Mutations at the interface between a nanobody and a HigA antidote protein

The target was a bacterial addiction module antidote protein of the HigA family, or possibly one domain of it. The binding site was a largely helical surface bordered by loops, with hydrophobic side chains lying among acidic and polar ones.

Target sequence: MATTHAVADAPPGEILLEEFMAPLGLSQNALGRALRVPPRRINEIVHGKRSITPDTALRLARYFGTSAQFWLNVQQNYDLAKSQRELDSVLADIVPHPDVAA

Starting nanobody (VHH) sequence: EVQLLESGGGLVQPGGSLRLSCAASGFTLNYSFLSWVRQAPGKGPEWVSGIIWNDNSIYYADSVQGRFTISRDNSKNTLYLQMNSLRAEDTAVYYCARSHLGLLRRAIERGDFVSRGQGTLVTVSS

Predicted complex (target, then binder):
């Protein structure tokens, strides 16, 4: 069921950049050093070329004081919304199992 | 973009209860730190409680821990603060406020927010 405020979920890189890095004045290089990862990983996440994995989520959570689940939820919500749009007609053709159909 | 409208304030006796509501809107709600902040007469803002909308992570100031409960109703896009065991020192204008998640610590420690509503007055008096 769509919410009353449903609009496309923000890409994870946009959230990382706009809600964390920019307000804190953190460069991609500085964040890479802080997280002990190559800056290319940060760059690719910010530009939507790389998903936030559990490894990255744990590092972000430790550094920013969020839960790792927060970051995984951001990624999953984005991926699910995107896949829902891409699979809409395919999903309409799948008949629910009779024992779970009410 | 985020609009915040508080309601539910009023006059209550010490030991009483009150529930505040904050009607919220905006696409960044899922990725915001939403808080209740209060300001007593002649005092600076005091952060009371906050929630990360996305994963329901909840935070309380020590002064209200165990007495206040923050919650949300995603279907109504509404933030709540249930206030029990109210004391005279809880008298204040209560604001619903939004901050960037990366600035969560500043919001808690200094009351710095991107936006806030107009507030709702809570008076605890015999």
């Amino acid at each position: 069921m769509a919410t009353t405020h449903a609009v496309a979920d923000a890409p994870p890189g946009e959230i990382l950049l706009e809600e964390f890095m920019a307000p804190l004045g953190l460069s991609q290089n500085a964040l890479g050093r802080a997280l002990r990862v190559p800056p290319r990983r940060i760059n690719e996440i910010v530009h939507g070329k790389r998903s936030i994995t559990p490894d990255t989520a744990l590092r972000l959570a430790r550094y920013f004081g969020t839960s790792a689940q927060f970051w995984l939820n951001v990624q999953q919500n984005y991926d699910l919304a995107k896949s829902q749009r891409e699979l809409d007609s395919v999903l309409a053709d799948i008949v629910p199992h009779p024992d779970v159909a009410a | 973009e985020v609009q915040l409208l508080e309601s539910g304030g009023g006059l209550v006796q010490p030991g009483g209860s009150l529930r505040l509501s904050c009607a919220a809107s905006g696409f960044t709600l899922n990725y915001s730190f939403l808080s209740w902040v209060r300001q007593a007469p002649g005092k600076g803002p005091e952060w009371v409680s906050g929630i990360i909308w996305n994963d329901n992570s909840i935070y309380y100031a020590d002064s209200v821990q165990g007495r206040f409960t923050i919650s949300r109703d995603n279907s109504k896009n509404t933030l709540y603060l249930q206030m029990n065991s109210l004391r005279a020192e809880d008298t204040a204008v209560y604001y619903c406020a939004r901050s960037h998640l990366g600035l969560l610590r500043r919001a808690i420690e200094r009351g710095d927010f991107v936006s806030r509503g107009q507030g709702t007055l809570v008076t605890v008096s015999s």

All structures and binding outcomes were computed, and none was tested by experiment. Residues were numbered sequentially along each chain, without an antibody numbering scheme.

All three binder CDRs met the target in the starting model. In CDR1, Tyr31 lay against target Ile15 and Val74 and hydrogen-bonded to Asp9. In CDR2, Ile52 and Asn54 covered target Phe70, while Asn54 and Asp55 hydrogen-bonded to target Asn73 and Ser67, respectively. CDR3 surrounded target Glu19 with Arg98, His100 and Gly102, and set Leu101 and Leu103 on nearby hydrophobic surfaces. This design was the first running best.

Variant 1. Y31Q with G102D was predicted to diminish binding, and the starting design was kept. No reliable pose emerged. Glutamine lacks the ring that binder Tyr31 had laid against target Ile15 and Val74. Binder Gly102 had shared a backbone hydrogen bond with target Glu19, so aspartate there may have brought like charges together.

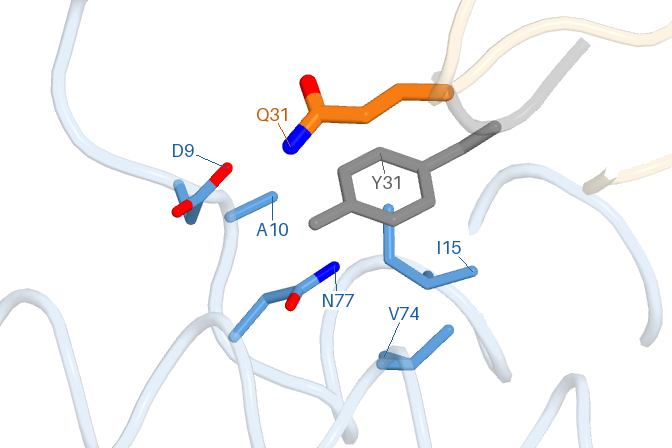
Y31Q overlaid on the earlier pose near target Asp9, Ile15 and Val74, with the old side chain in gray, the new one in orange and target residues in blue. Throughout, dashed lines are the polar contacts of just the one model drawn; the text goes by what most predictions agree on, which may be fewer bonds.

Variant 2. Y31D and R98L together also diminished predicted binding and were dropped. The binder could not be placed with confidence. Leucine cannot reproduce the salt bridge from binder Arg98 to target Glu19, and aspartate at binder position 31 would be expected to suit neither the target's acidic Asp9 nor its nonpolar Ile15.

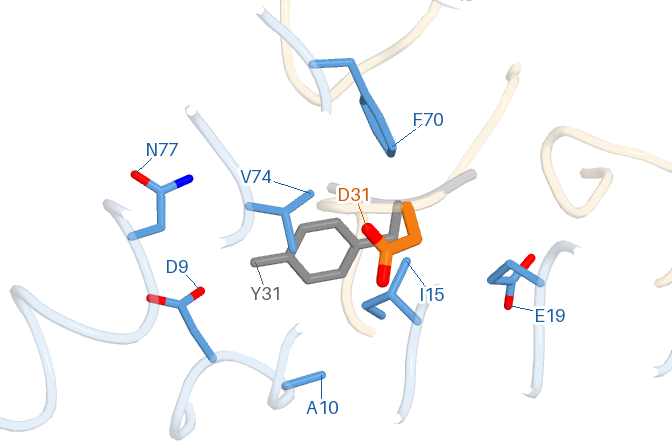
Y31D laid onto the earlier pose, beside target Asp9, Ile15 and Val74.

Variant 3. F27Y with L103I left predicted binding essentially unchanged, so neither was adopted. Binder Phe27 had only grazed target Val7, whereas Tyr27 formed a backbone hydrogen bond with it and touched target Ala6. Binder Asn30 also reached Val7. Binder Ile103 covered target Pro23 and Leu24 as leucine had, suggesting that this patch accepted either aliphatic shape. The added CDR1 contacts brought no evident net gain.

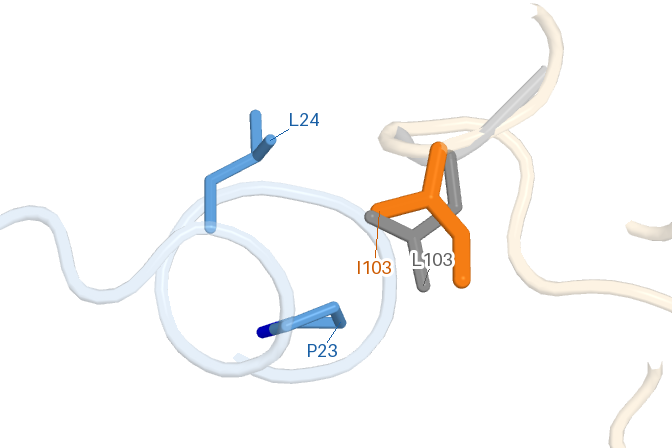
L103I beside target Pro23 and Leu24.

Variant 4. Pairing Y31F with L103Y was predicted to diminish binding, and the pair was discarded. The pose was uncertain. Phenylalanine retained the ring of binder Tyr31 but lacked its hydroxyl, the likely partner of target Asp9. Tyrosine at binder position 103 may also have been too bulky for the surface at target Pro23 and Leu24.

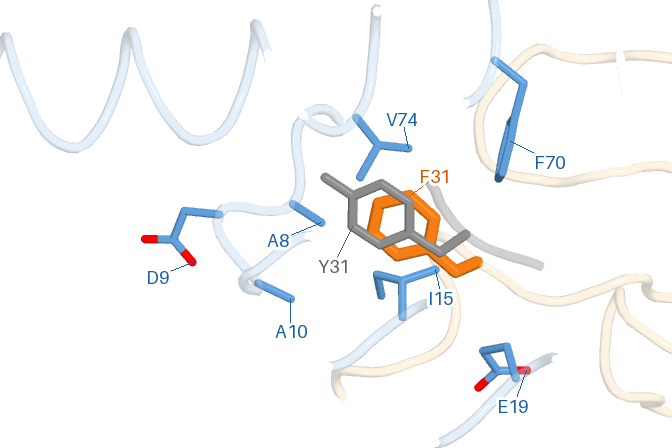
Y31F among target Asp9, Ala10, Ile15 and Val74.

Variant 5. The mutations N54A and G102K diminished computed binding and were not retained. No dependable complex was obtained. Alanine removed the amide of binder Asn54, which had hydrogen-bonded to target Asn73, and offered less surface to target Phe70. Lysine at binder position 102 could complement target Glu19 in charge, but a side chain there may have hindered the close backbone approach that glycine allowed.

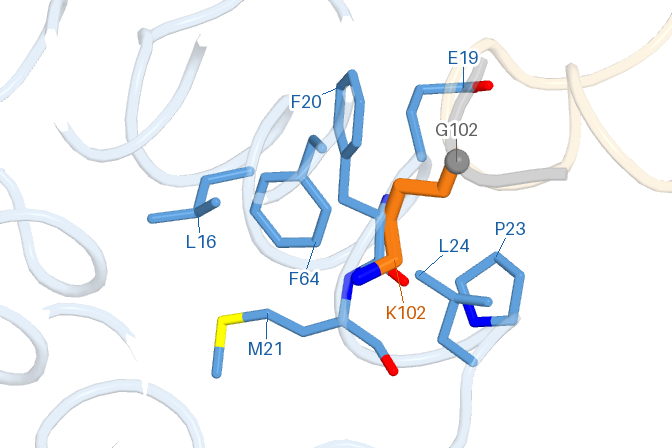
G102K superimposed on the earlier pose, near target Glu19, Phe20 and Pro23.

Variant 6. With Y31H and G102S, binding was again predicted to diminish, and the starting design stood. The binder's placement was unresolved. Histidine is smaller and more polar than tyrosine and may have covered target Ile15 and Val74 less well. Even serine restricts the backbone more than glycine, which could have disturbed the bond to target Glu19.

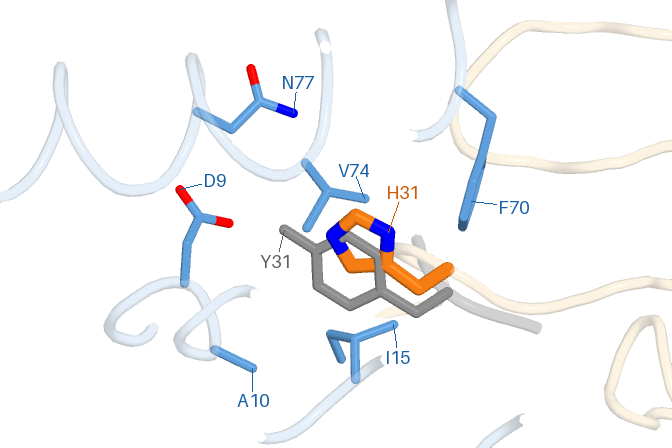
Y31H set onto the earlier pose, with target Asp9, Ile15 and Val74.

Variant 7. T28W with L29V was predicted to boost binding, and this variant became the running best. Binder Thr28 had made no persistent contact, whereas Trp28 spread across target Ala10, Glu14, Ile15 and Glu18. Binder position 29 held no lasting contact as either residue. Binder Leu101 gained a backbone hydrogen bond to target Glu19, while the salt bridge from binder Arg98 disappeared. Burial of helix surface under the broad indole was a plausible source of the gain, although neither mutation was tried alone.

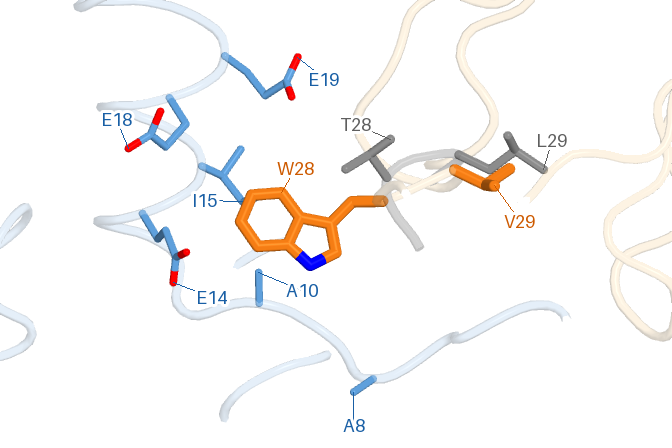
T28W and L29V with target Ala10, Glu14, Ile15 and Glu18.

Variant 8. N54Q with L101F was predicted to diminish binding greatly, leaving variant 7 in place. No trustworthy pose resulted. Glutamine would carry the amide of binder Asn54 farther out, perhaps past its partner, target Asn73. Binder Leu101 had fitted against target Phe20 and Phe70, where a larger, rigid ring may have lacked room.

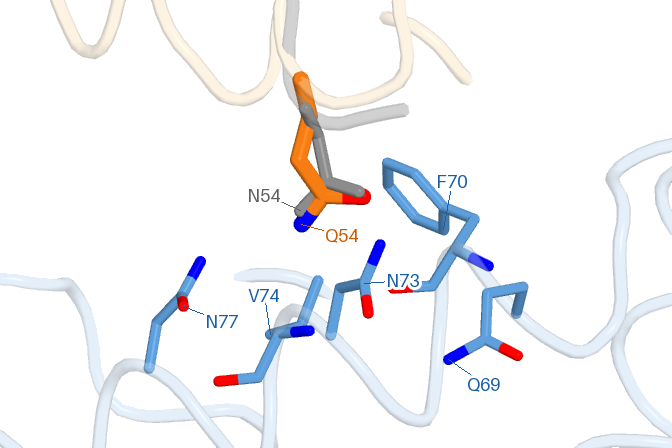
N54Q next to target Phe70, Asn73 and Val74.

Variant 9. Combining W28T, S32D and H100P sharply diminished predicted binding, and all three were set aside. The complex could not be modelled reliably. The indole at binder position 28 was gone, and an acid replaced binder Ser32 at the edge of target Glu19, inviting repulsion. Proline, which cannot donate a hydrogen bond, probably also removed the one from binder His100 to that glutamate.

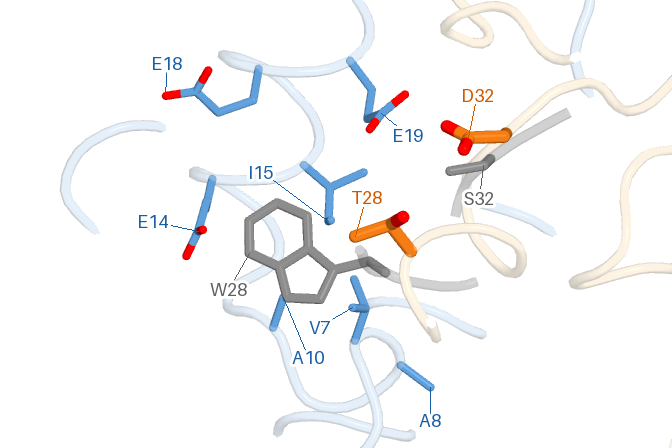
W28T and S32D near target Ala10, Ile15 and Glu19.

Variant 10. L101P and L104F were predicted to boost binding greatly, and both joined the running best. Binder Pro101 kept leucine's contacts with target Phe20 and Phe70, and rested against target Glu19 in place of the earlier backbone hydrogen bond. Binder Phe104 reached target Gly65, whereas leucine had made no stable contact, and binder Asn54 gained a hydrogen bond to the backbone of target Phe70. Proline may have stiffened CDR3 in a suitable shape, while the exposed backbone of a glycine can accommodate a flat ring. Their separate contributions remained unknown.

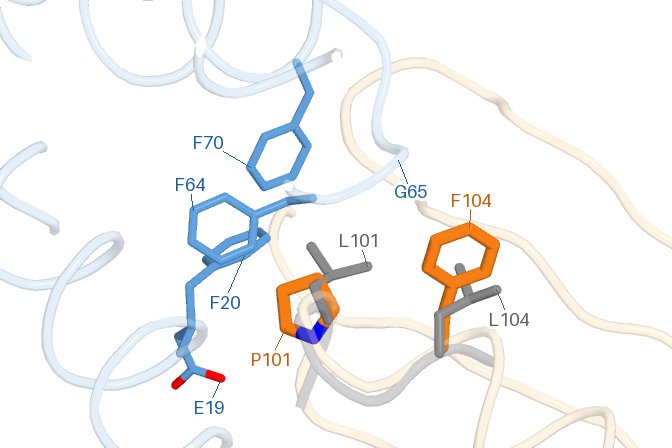
L101P and L104F with target Glu19, Phe20, Gly65 and Phe70.

Variant 11. W28Y with R105A strongly diminished modelled binding, so variant 10 remained the running best. Binder Trp28 had by then lain on target Ala10, Glu14, Ile15 and Glu19. Tyrosine lost Glu19, but added target Val7 and a hydrogen bond to Glu14. Binder Asn30 left Val7, and alanine gave up the faint contact of binder Arg105 with target Gly65. These modest changes did not explain so large a decline.

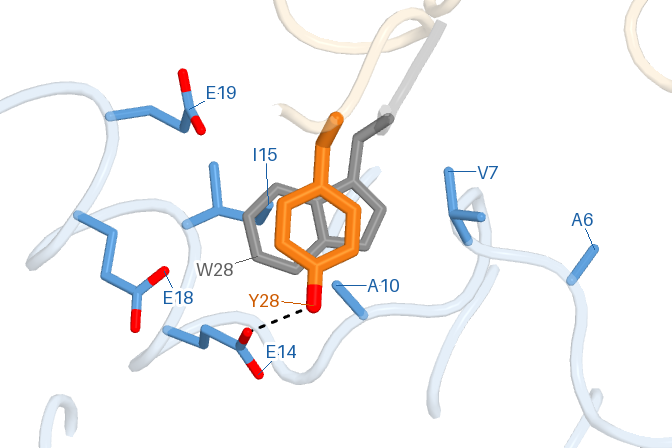
W28Y beside target Val7, Ala10, Glu14 and Ile15.

Variant 12. For G26E with R106P, predicted binding was greatly diminished, and neither mutation was kept. No convincing pose was found. Binder Gly26 had hydrogen-bonded through its backbone to target His5, possibly in a conformation unfavorable to glutamate. Binder Arg106 had only brushed target Leu24, so any harm from proline more likely came through the shape of CDR3.

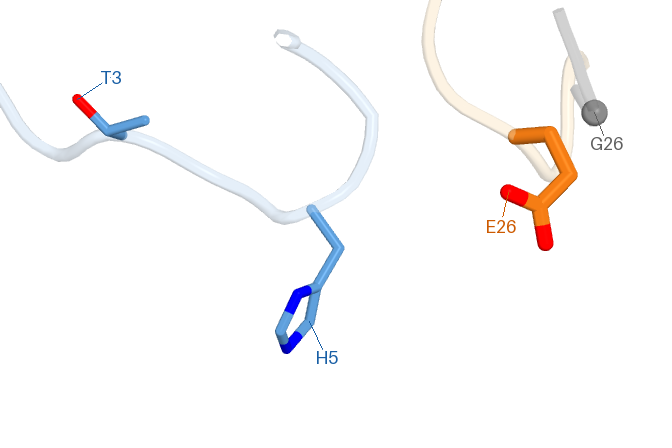
G26E near target Thr3 and His5.

Variant 13. G26Q and N54S were likewise predicted to diminish binding severely and were discarded. The binding mode was indeterminate. Losing binder Gly26 may again have disturbed the backbone beside target His5. Serine may have been too short to replace binder Asn54, which had both lain against and hydrogen-bonded to target Phe70 and Asn73.

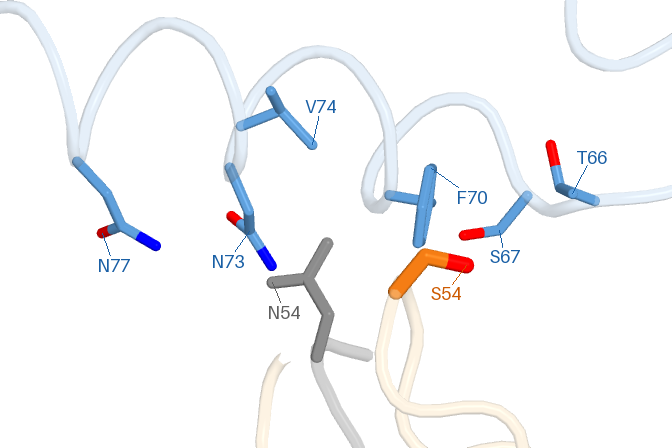
N54S placed on the earlier pose, near target Phe70 and Asn73.

Variant 14. Together, W28M, Y31S and P101L greatly diminished computed binding and were not carried forward. Of the tryptophan's partners, binder Met28 retained only target Ala10. Binder Tyr31 had touched target Val7, Ala10, Ile15, Phe70 and Val74 and hydrogen-bonded to Asn77, whereas serine reached only Ile15 and Glu19. Binder Leu101 still met target Phe20 and Phe70 but no longer Glu19, and binder Asn54 lost its bond to the Phe70 backbone. Thinner CDR1 packing and a looser CDR3 could both have contributed.

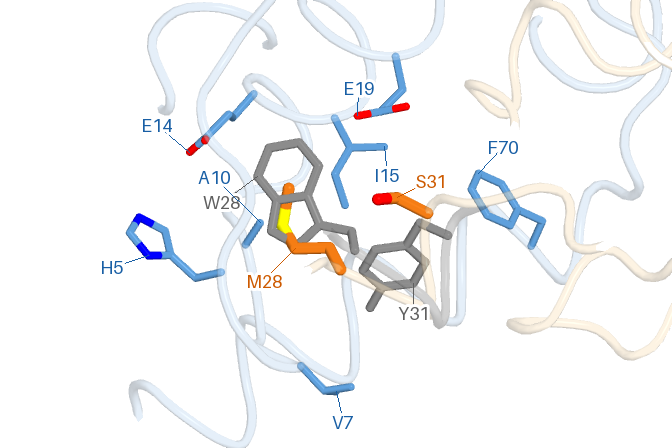
Y31S and W28M with target Ala10, Ile15 and Glu19.

Variant 15. W28T with N54I was predicted to diminish binding steeply, and variant 10 was retained. The binder shifted on the target. Its Thr28 touched only target Val7, abandoning the helix that tryptophan had covered. Binder Ile54 stayed against target Phe70 and Asn73 without any of asparagine's hydrogen bonds. Binder Asn30 and Tyr31 also parted from target Val7 and Phe70, respectively, and the new pose apparently offered little in return.

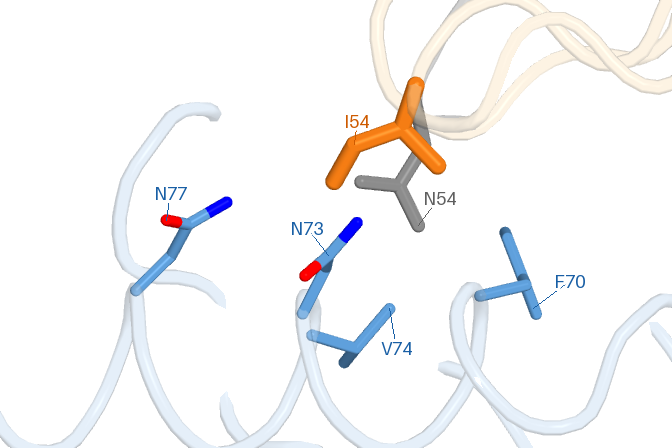
N54I beside target Phe70, Asn73 and Val74.

Variant 16. W28T with N54L and R98H was predicted to boost binding, and this variant became the running best. The binder again shifted, but Thr28 now traded the tryptophan's contacts for the target's N-terminal loop, lying along His5 through Ala8 and forming a backbone-to-backbone hydrogen bond with His5. Binder Leu54 lacked the amide's bonds, yet kept a backbone bond to target Asn73 and covered Phe70, Asn73 and Val74. Binder His98 touched target Thr4, whereas arginine had no longer held any contact. Binder Tyr31 exchanged target Phe70 and Asn77 for His5 and Ala8, hydrogen-bonding to the Ala8 backbone, and binder Asn30 left target Val7. Since W28T had also appeared in variants 9 and 15, threonine's fit probably depended on the accompanying mutations and the pose they permitted.

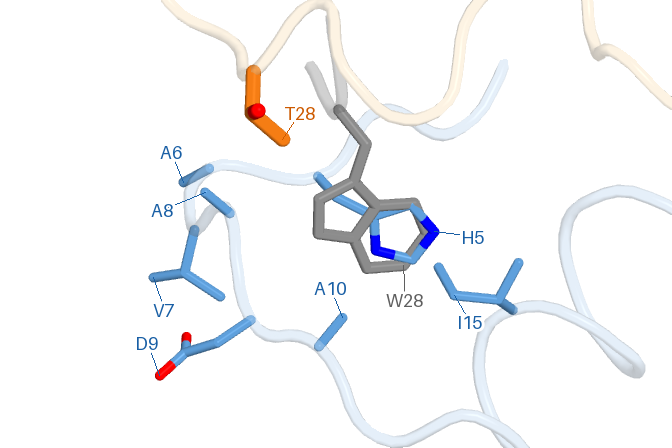
W28T alongside target His5, Ala6, Val7 and Ala8.

Variant 17. F104S with V114M was predicted to diminish binding greatly, and neither was adopted. The model gave no secure placement. Serine removed the ring that binder Phe104 had set on target Gly65, and the longer methionine may have fitted poorly where binder Val114 had met target Ala2.

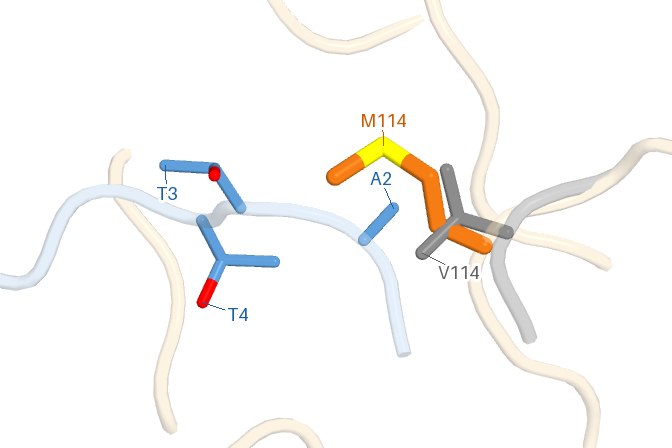
V114M overlaid on the earlier pose, near target Ala2, Thr3 and Thr4.

Variant 16 was the best design overall. It carried L29V, N54L, R98H, L101P and L104F, with position 28 restored to threonine. Its predicted binding was far better than that of the starting design, although confidence in the modelled interface was only moderate.

Final nanobody sequence: EVQLLESGGGLVQPGGSLRLSCAASGFTVNYSFLSWVRQAPGKGPEWVSGIIWLDNSIYYADSVQGRFTISRDNSKNTLYLQMNSLRAEDTAVYYCAHSHPGLFRRAIERGDFVSRGQGTLVTVSS

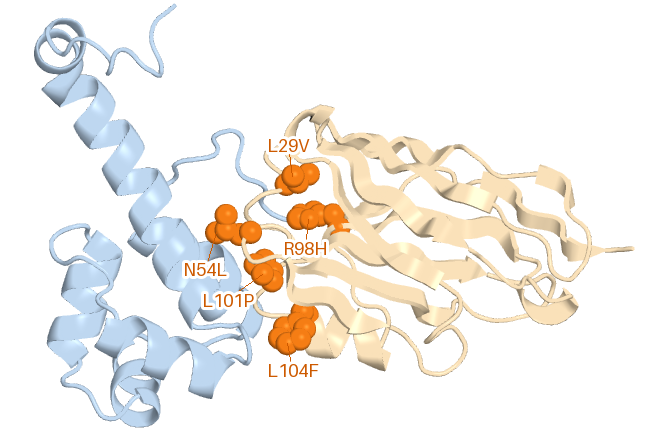
The final complex, with the target in pale blue, the binder in pale orange and side chains differing from the start as orange spheres.

Because every variant combined mutations, preferences at single positions were inferences. In CDR3, the predictions favored a compact Pro101 against target Phe20 and Phe70, an aromatic Phe104 over target Gly65, and leucine or isoleucine at 103 on target Pro23 and Leu24. They also favored keeping binder His100 and Gly102 as hydrogen-bond partners of target Glu19, whereas the salt bridge to it was dispensable. In CDR2, Ile52 and Asp55, which were never varied, met target Phe70 and Ser67. In CDR1, the predictions favored Tyr31, with a ring for target Ile15 and Val74 and a hydroxyl for hydrogen bonding. Binder positions 28 and 54 depended on context: Trp28 on the target helix served alongside Asn54, but Thr28 along the target's N-terminal loop fared better when joined by Leu54 and His98. The predictions disfavored combinations that replaced binder Tyr31, Gly26 or Gly102, put acids near target Asp9 or Glu19, introduced aromatic rings at binder positions 101 or 103, or reduced binder Phe104 to a small polar residue.